The target was a YgjP-like metallopeptidase domain-containing protein.

Target sequence: MISKWGSLSSKGNISINSYVRFLPEYLIEYIIYHEMIHFLERKHNAIFWKLIKNKYKNYKEYEKELYSYWFLIQCEIKK

Starting minibinder sequence: MSRFEFTFEMSDGRSTVPVRLVVVRDESGDIVDFEVTVNGRTFRSLDEAVREIARALLEQLARLEAEQ

The two are predicted to dock like this:
């Protein structure tokens, strides 16, 4: 799911979906943090989530919110 | 201890924010120090750095939309 919101480009840069402007700021911050950690841990392994939990103990709730917002935004656009 | 440095751009396709990330990790892989430079400002807290990157990106998008 988070790959819809952000990804590493072929040049090693972080690309962020412009739809983030519709998200509450704390979710934008989560996306940025998540992508920056991928410079340190490429895979979603135990070490990756340990680093995520340093700031976001309840990261699964943020992931659920991102999924919900993605769906709602897609529905709004298709109107 | 190992020191890692990354220089990259954060982009939404219209605006870009240049970022420099320096991370120091211990032998267990835990972060023991870091430094993030965003638009010439340096932060030693991931929380502050991430907030500034988000703010900078949204600010540039707002400027472009306002066409000032």
């Amino acid at each position: 799911m988070i790959s819809k919101w952000g990804s590493l480009s072929s040049k090693g840069n972080i690309s962020i979906n412009s739809y983030v402007r519709f998200l509450p700021e704390y979710l934008i911050e989560y996306i940025i943090y998540h992508e920056m950690i991928h410079f340190l841990e490429r895979k979603h392994n135990a070490i990756f989530w340990k680093l995520i939990k340093n700031k976001y103990k309840n990261y699964k709730e943020y992931e659920k919110e991102l999924y919900s917002y993605w769906f709602l935004i897609q529905c709004e656009i298709k109107k | 201890m190992s020191r890692f440095e990354f220089t990259f751009e954060m982009s939404d396709g219209r605006s870009t924010v240049p970022v420099r990330l320096v991370v120091v990790r211990d032998e267990s892989g835990d972060i023991v120090d870091f430094e993030v430079t965003v638009n010439g400002r340096t932060f030693r807290s991931l929380d502050e750095a991430v907030r500034e990157i988000a703010r900078a990106l949204l600010e540039q998008l707002a400027r472009l939309e306002a066409e000032q």

All structures and outcomes here were computed, so statements about binding describe the predicted quality of an interface, untested by experiment.

## Candidate 1: position 9

Editing glutamate 9 to histidine, in the binder's first strand, left predicted binding about the same. Both residues hydrogen-bonded through their backbone to target Asn13 and Ile14, which probably made the side chain unimportant. The starting design remained the current lead.

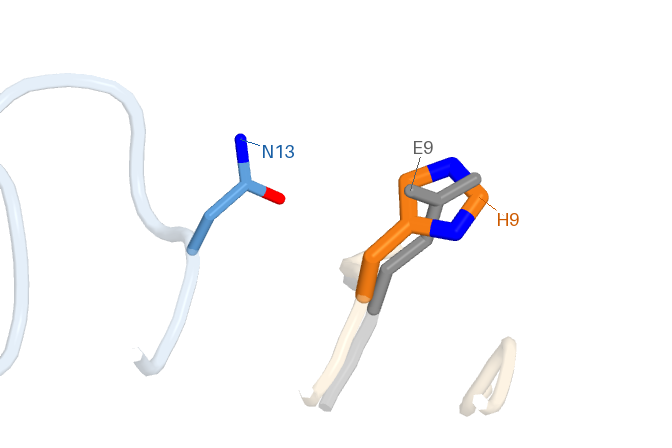
Glutamate 9 to histidine beside target Asn13, with the old side chain gray, the new one orange and the target blue. Only one of the repeated predictions is pictured each time, with dashes for its possible hydrogen bonds; some don't hold up in repeat predictions, and the text doesn't count them.

## Candidate 2: positions 6 and 47

Phenylalanine 6 to tyrosine in the first strand, with aspartate 47 to serine in the helix, scored about level with the current lead. Tyr6 kept target Phe39 but lost Leu40, while Ser47 replaced a salt bridge to target Lys55 with a hydrogen bond. Two other salt bridges also disappeared, so the contacts did not explain the tie. Neither edit was kept.

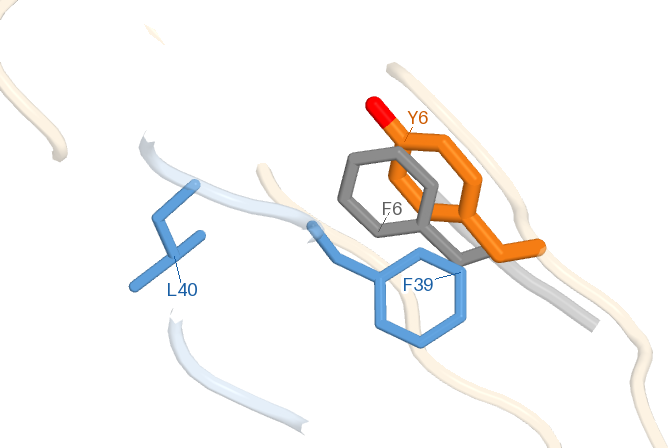
Phenylalanine 6 to tyrosine, with target Phe39 and Leu40.

## Candidate 3: positions 4 and 31

Phenylalanine 4 to leucine, together with isoleucine 31 to valine, was superior by the score and became the current lead. Position 4, in the first strand, had no lasting target contact in either form. In a loop, Ile31 had rested against target Leu40 and Leu51, whereas Val31 only grazed Leu40. Elsewhere, binder Met10 gained target Met36. The contacts offered no clear explanation, and neither edit could be credited alone.

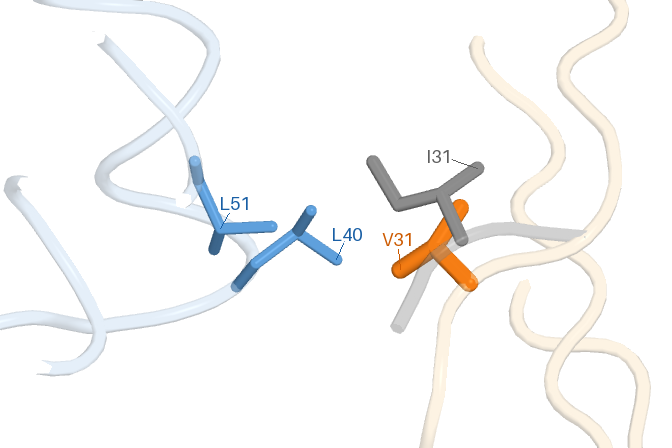
Isoleucine 31 to valine, with target Leu40 and Leu51.

## Candidate 4: position 8

With phenylalanine 8 changed to tryptophan, the binder was predicted to bind more weakly, and the edit was dropped. The larger first-strand ring kept target Ile14, Met36 and Phe39 and added Gly12, but binder Met10 and Ile53 both lost target Met36. The extra bulk may have disturbed its neighbours' packing.

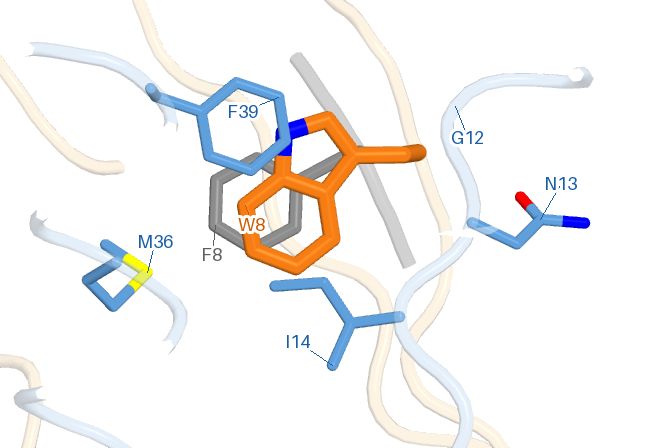
Phenylalanine 8 to tryptophan, with target Gly12, Ile14, Met36 and Phe39.

## Candidate 5: positions 10 and 47

Methionine 10 to glutamine, paired with aspartate 47 to phenylalanine, was inferior by the score and was discarded. In the first strand, Met10 had lain against target Ile14, Ile16, Ile32 and Met36. Gln10 touched Ser18 instead, and neighbouring binder Ser11 lost its backbone bond to target Ile14. Phe47 contacted target Tyr33 and Lys55 without the salt bridge. A polar amide plausibly suited the hydrophobic patch poorly, although either edit could have contributed.

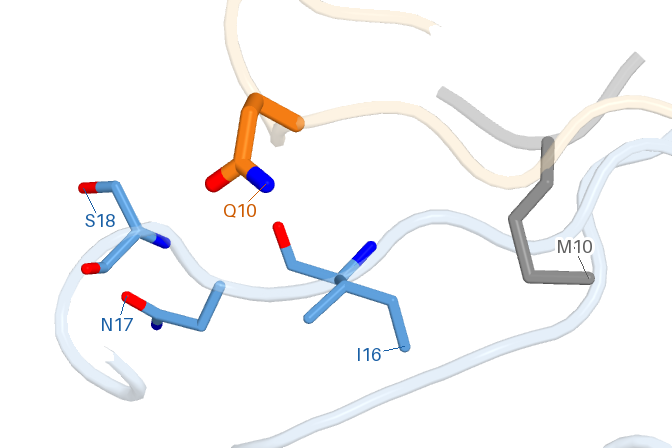
Methionine 10 to glutamine near target Ile16, Asn17 and Ser18, with the old binder laid onto the new pose.

## Candidate 6: position 46

Shortening leucine 46 to valine made no appreciable difference to the score, and the current lead stood. Both side chains reached from the binder's helix to target Tyr33, suggesting that a smaller hydrophobic group could maintain this contact.

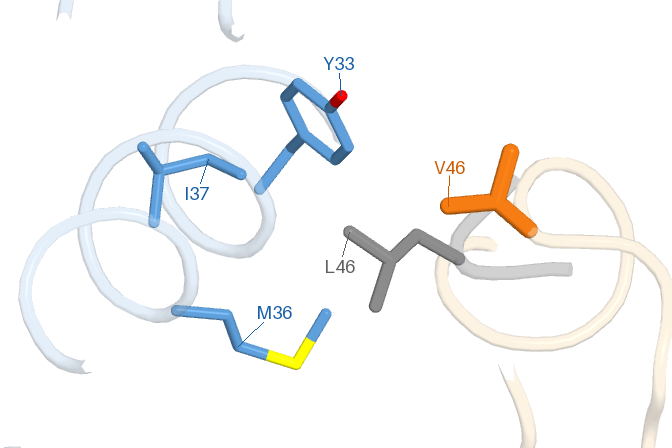
Leucine 46 to valine, with target Tyr33, Met36 and Ile37.

## Candidate 7: position 47

The candidate carrying aspartate 47 to leucine was predicted to bind about as tightly as the current lead and was not adopted. Leu47 gave up the salt bridge to target Lys55 and touched Tyr56, while binder Arg51 gained a salt bridge to target Glu29. These gains may have offset the loss.

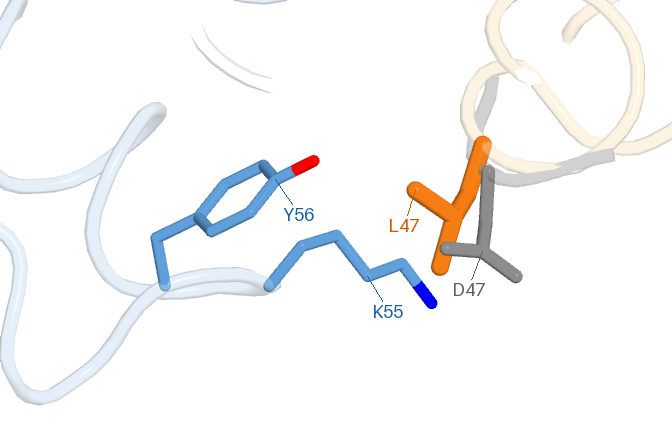
Aspartate 47 to leucine, with target Lys55 and Tyr56.

## Candidate 8: position 10

Changing methionine 10 to phenylalanine left the score essentially unchanged, so methionine stayed. The ring covered the same target residues: Ile14, Ile16, Ile32 and Met36. This patch appeared to accept either a flexible or an aromatic hydrophobic side chain.

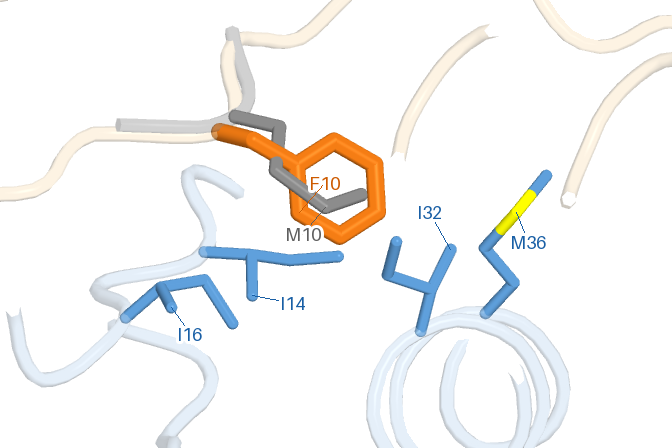
Methionine 10 to phenylalanine, with target Ile14, Ile16, Ile32 and Met36.

## Candidate 9: position 12

Aspartate 12 to tyrosine, in a binder loop, roughly tied with the current lead and was not retained. Aspartate had touched target Ser18. Tyrosine also reached Asn17 and Val20 and hydrogen-bonded to the Ser18 backbone, yet the broader contact brought no predicted benefit.

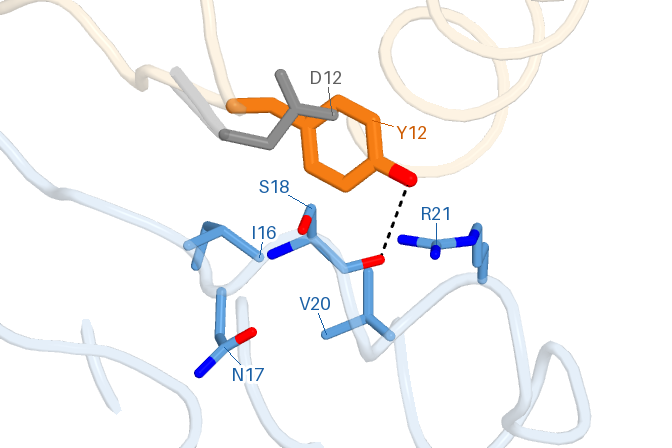
Aspartate 12 to tyrosine, with target Asn17, Ser18 and Val20.

## Candidate 10: position 46

With leucine 46 changed to isoleucine, the design was predicted to bind more tightly and became the current lead. Both isomers contacted target Tyr33. Farther away, binder Phe6 and Arg25 gained target Leu40, and Arg25 formed a salt bridge to target Glu41. Valine had restored some of the same contacts without benefit, so isoleucine's combination of size and branching may have mattered.

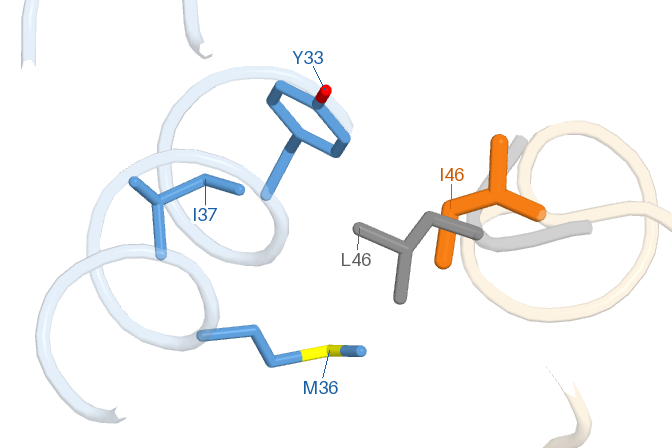
Leucine 46 to isoleucine, with target Tyr33, Met36 and Ile37.

## Candidate 11: position 51

Arginine 51 to glutamate, a charge reversal in the helix, was inferior by the score and was rejected. Arginine had lain against target Glu29, and the edit put two negative charges close together. Repulsion was a likely cause, although binder Phe6 and Arg25 also lost their packing against target Leu40, and Arg25 its salt bridge.

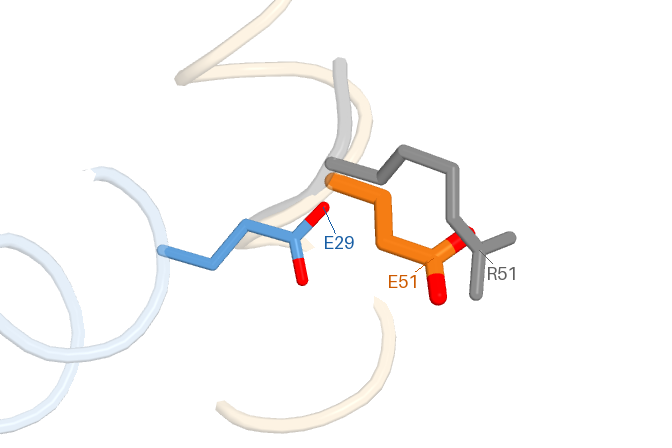
Arginine 51 to glutamate, with target Glu29.

## Candidate 12: position 61

Trimming leucine 61 to alanine, late in the helix, proved superior by the score and was carried forward. Leucine had touched target Arg21, whereas alanine made no persistent target contact. Binder Asp12 gained target Ile16. Removing bulk may have let the binder settle better, but the contacts did not establish this.

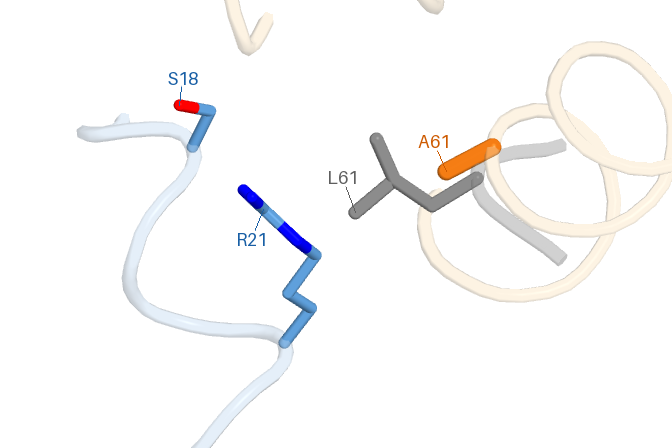
Leucine 61 to alanine, with target Ser18 and Arg21.

## Candidate 13: positions 23 and 25

Valine 23 to isoleucine and arginine 25 to tryptophan, both in the second strand, gave a design predicted to bind far more weakly. Both new residues still touched target Leu40, but Trp25 lacked arginine's hydrogen bond to that residue's backbone and its salt bridge to target Glu41. Binder Phe6 also lost Leu40. The missing polar bonds were a plausible cause, though the edits were not tested separately. Neither was kept.

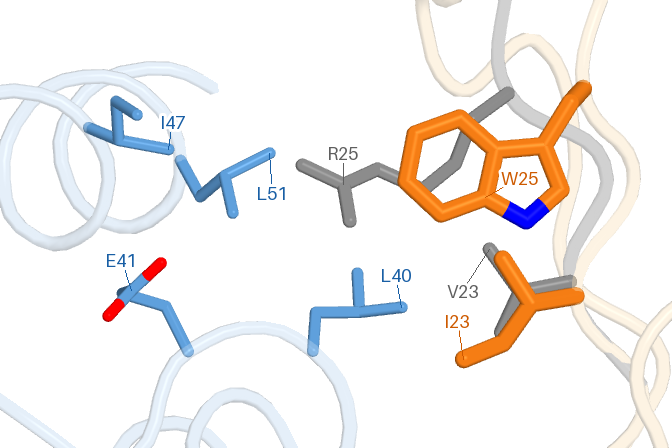
Valine 23 to isoleucine and arginine 25 to tryptophan, with target Leu40, Glu41, Ile47 and Leu51.

## Candidate 14: position 8

Phenylalanine 8 to isoleucine was far inferior by the score and was dropped. Phenylalanine had spanned target Ile14 and Phe39, while isoleucine reached only Ile14. The binder shifted, its Leu4 now meeting target Phe39 and its Met10 losing Ile14. Together with the tryptophan result, this suggested a site fitted to phenylalanine's size and shape.

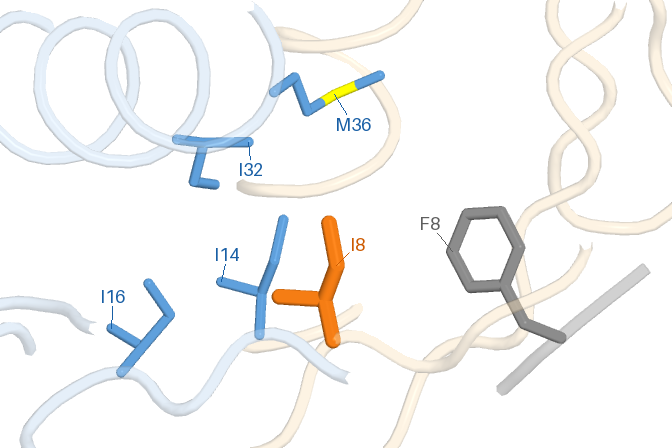
Phenylalanine 8 to isoleucine near target Ile14, Ile16, Ile32 and Met36, with the old binder laid onto the new pose.

## Candidate 15: position 50

After the edit of valine 50 to asparagine, the binder was predicted to bind much more weakly, so valine stayed. From the helix, valine had contacted target Glu29, Ile32 and Tyr33, of which asparagine kept only Ile32. Burying an amide without hydrogen-bond partners is generally costly and may have been so here.

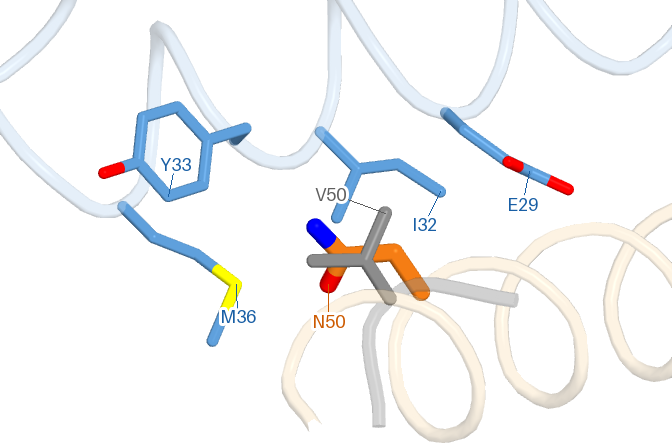
Valine 50 to asparagine, with target Glu29, Ile32 and Tyr33.

## Candidate 16: position 47

Aspartate 47 to serine, now on its own, was far inferior by the score and was not kept. The salt bridge to target Lys55 became a hydrogen bond, suggesting that the charge mattered in the current lead. Serine in candidate 2 and leucine in candidate 7 had been tolerated, however, so the cost apparently depended on the surrounding sequence and on compensating contacts.

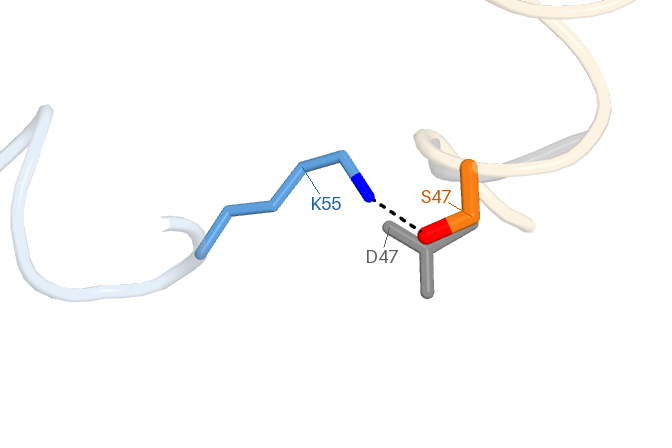
Aspartate 47 to serine, with target Lys55.

## Candidate 17: position 47

Lengthening aspartate 47 to glutamate gave weaker predicted binding, and the current lead stood. Glutamate preserved the salt bridge to target Lys55 and added packing against it, but binder Ala54 lost target Ile28. Accommodating the longer side chain may have nudged the helix.

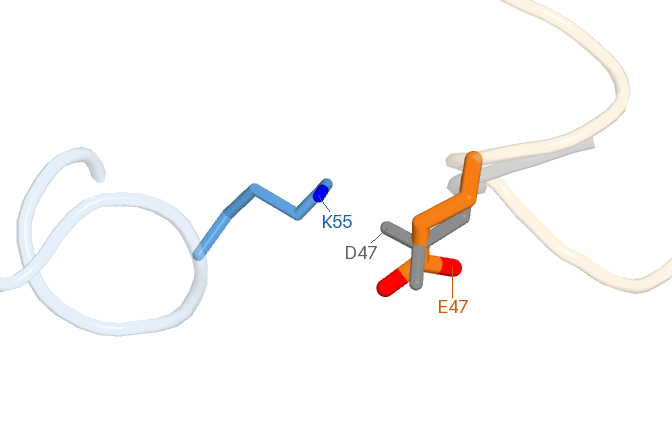
Aspartate 47 to glutamate, with target Lys55.

## Candidate 18: position 21

By the score, leucine 21 to valine was greatly inferior, and it was discarded. Leucine had reached from the second strand to target Met36, which valine scarcely brushed. Binder Met10 also lost Met36, although Phe8 gained it. Valine was probably too short to fill this part of the interface.

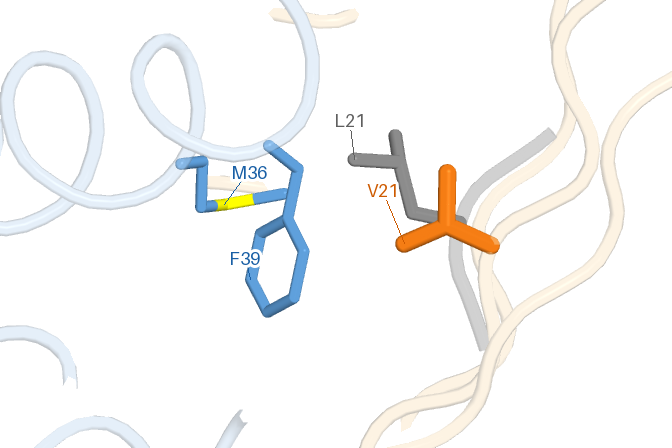
Leucine 21 to valine, with target Met36 and Phe39.

## Candidate 19: position 11

Serine 11 to isoleucine left predicted binding much as it was and was not adopted. Isoleucine added contact with target Asn13 and preserved the backbone hydrogen bonds to target Ile14 and Ile16. As at position 9, strand pairing seemed to matter more than the side chain.

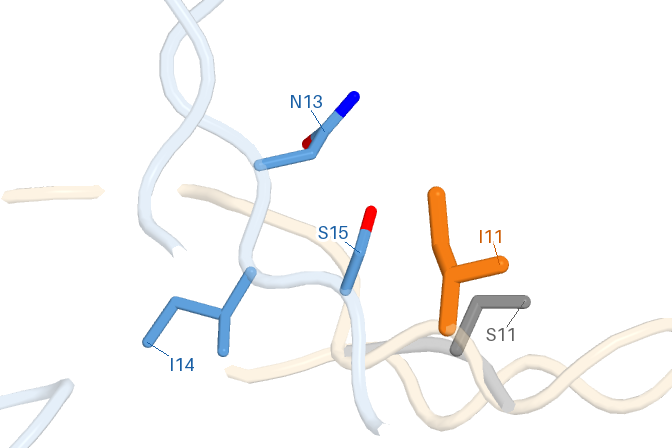
Serine 11 to isoleucine, with target Asn13, Ile14 and Ser15.

## What the predictions favored

The best design was candidate 12, far superior to the start by the score and with a confidently predicted interface. It carried phenylalanine 4 to leucine, isoleucine 31 to valine, leucine 46 to isoleucine and leucine 61 to alanine.

Final sequence: MSRLEFTFEMSDGRSTVPVRLVVVRDESGDVVDFEVTVNGRTFRSIDEAVREIARALLEQAARLEAEQ

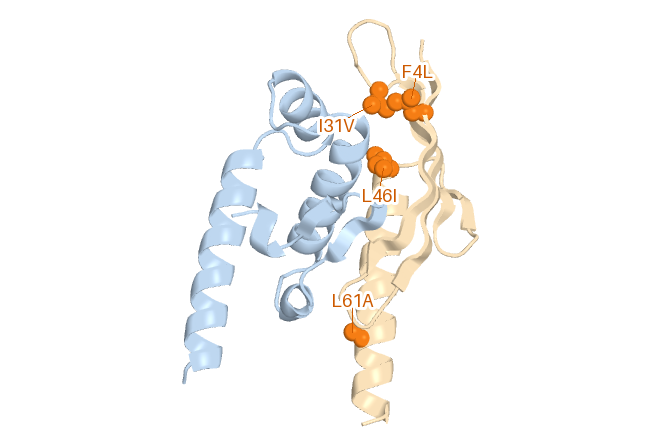
The final complex, with the target pale blue, the binder pale orange and side chains that differ from the start as orange spheres.

The predictions favored a binder whose first strand paired with target Ile14 and Ile16 through the backbone of positions 9 and 11, where side chains could vary. Beside this pairing, they favored closely fitted hydrophobic residues: phenylalanine at 8 against target Ile14 and Phe39, methionine or phenylalanine at 10 in the patch around target Ile16 and Ile32, and leucine at 21 against target Met36. On the binder's helix, isoleucine at 46 and valine at 50 suited the surface around target Tyr33, and alanine was preferred to leucine at 61.

Around this core, the favored design used complementary charges, placing binder Arg25 by target Glu41, Asp47 by target Lys55 and Arg51 by target Glu29. The predictions argued against polar residues in the hydrophobic core, a larger ring or a branched aliphatic residue at 8, a shorter side chain at 21, and a negative charge at 51. In the final design, they also preferred aspartate at 47 to either serine or the longer glutamate.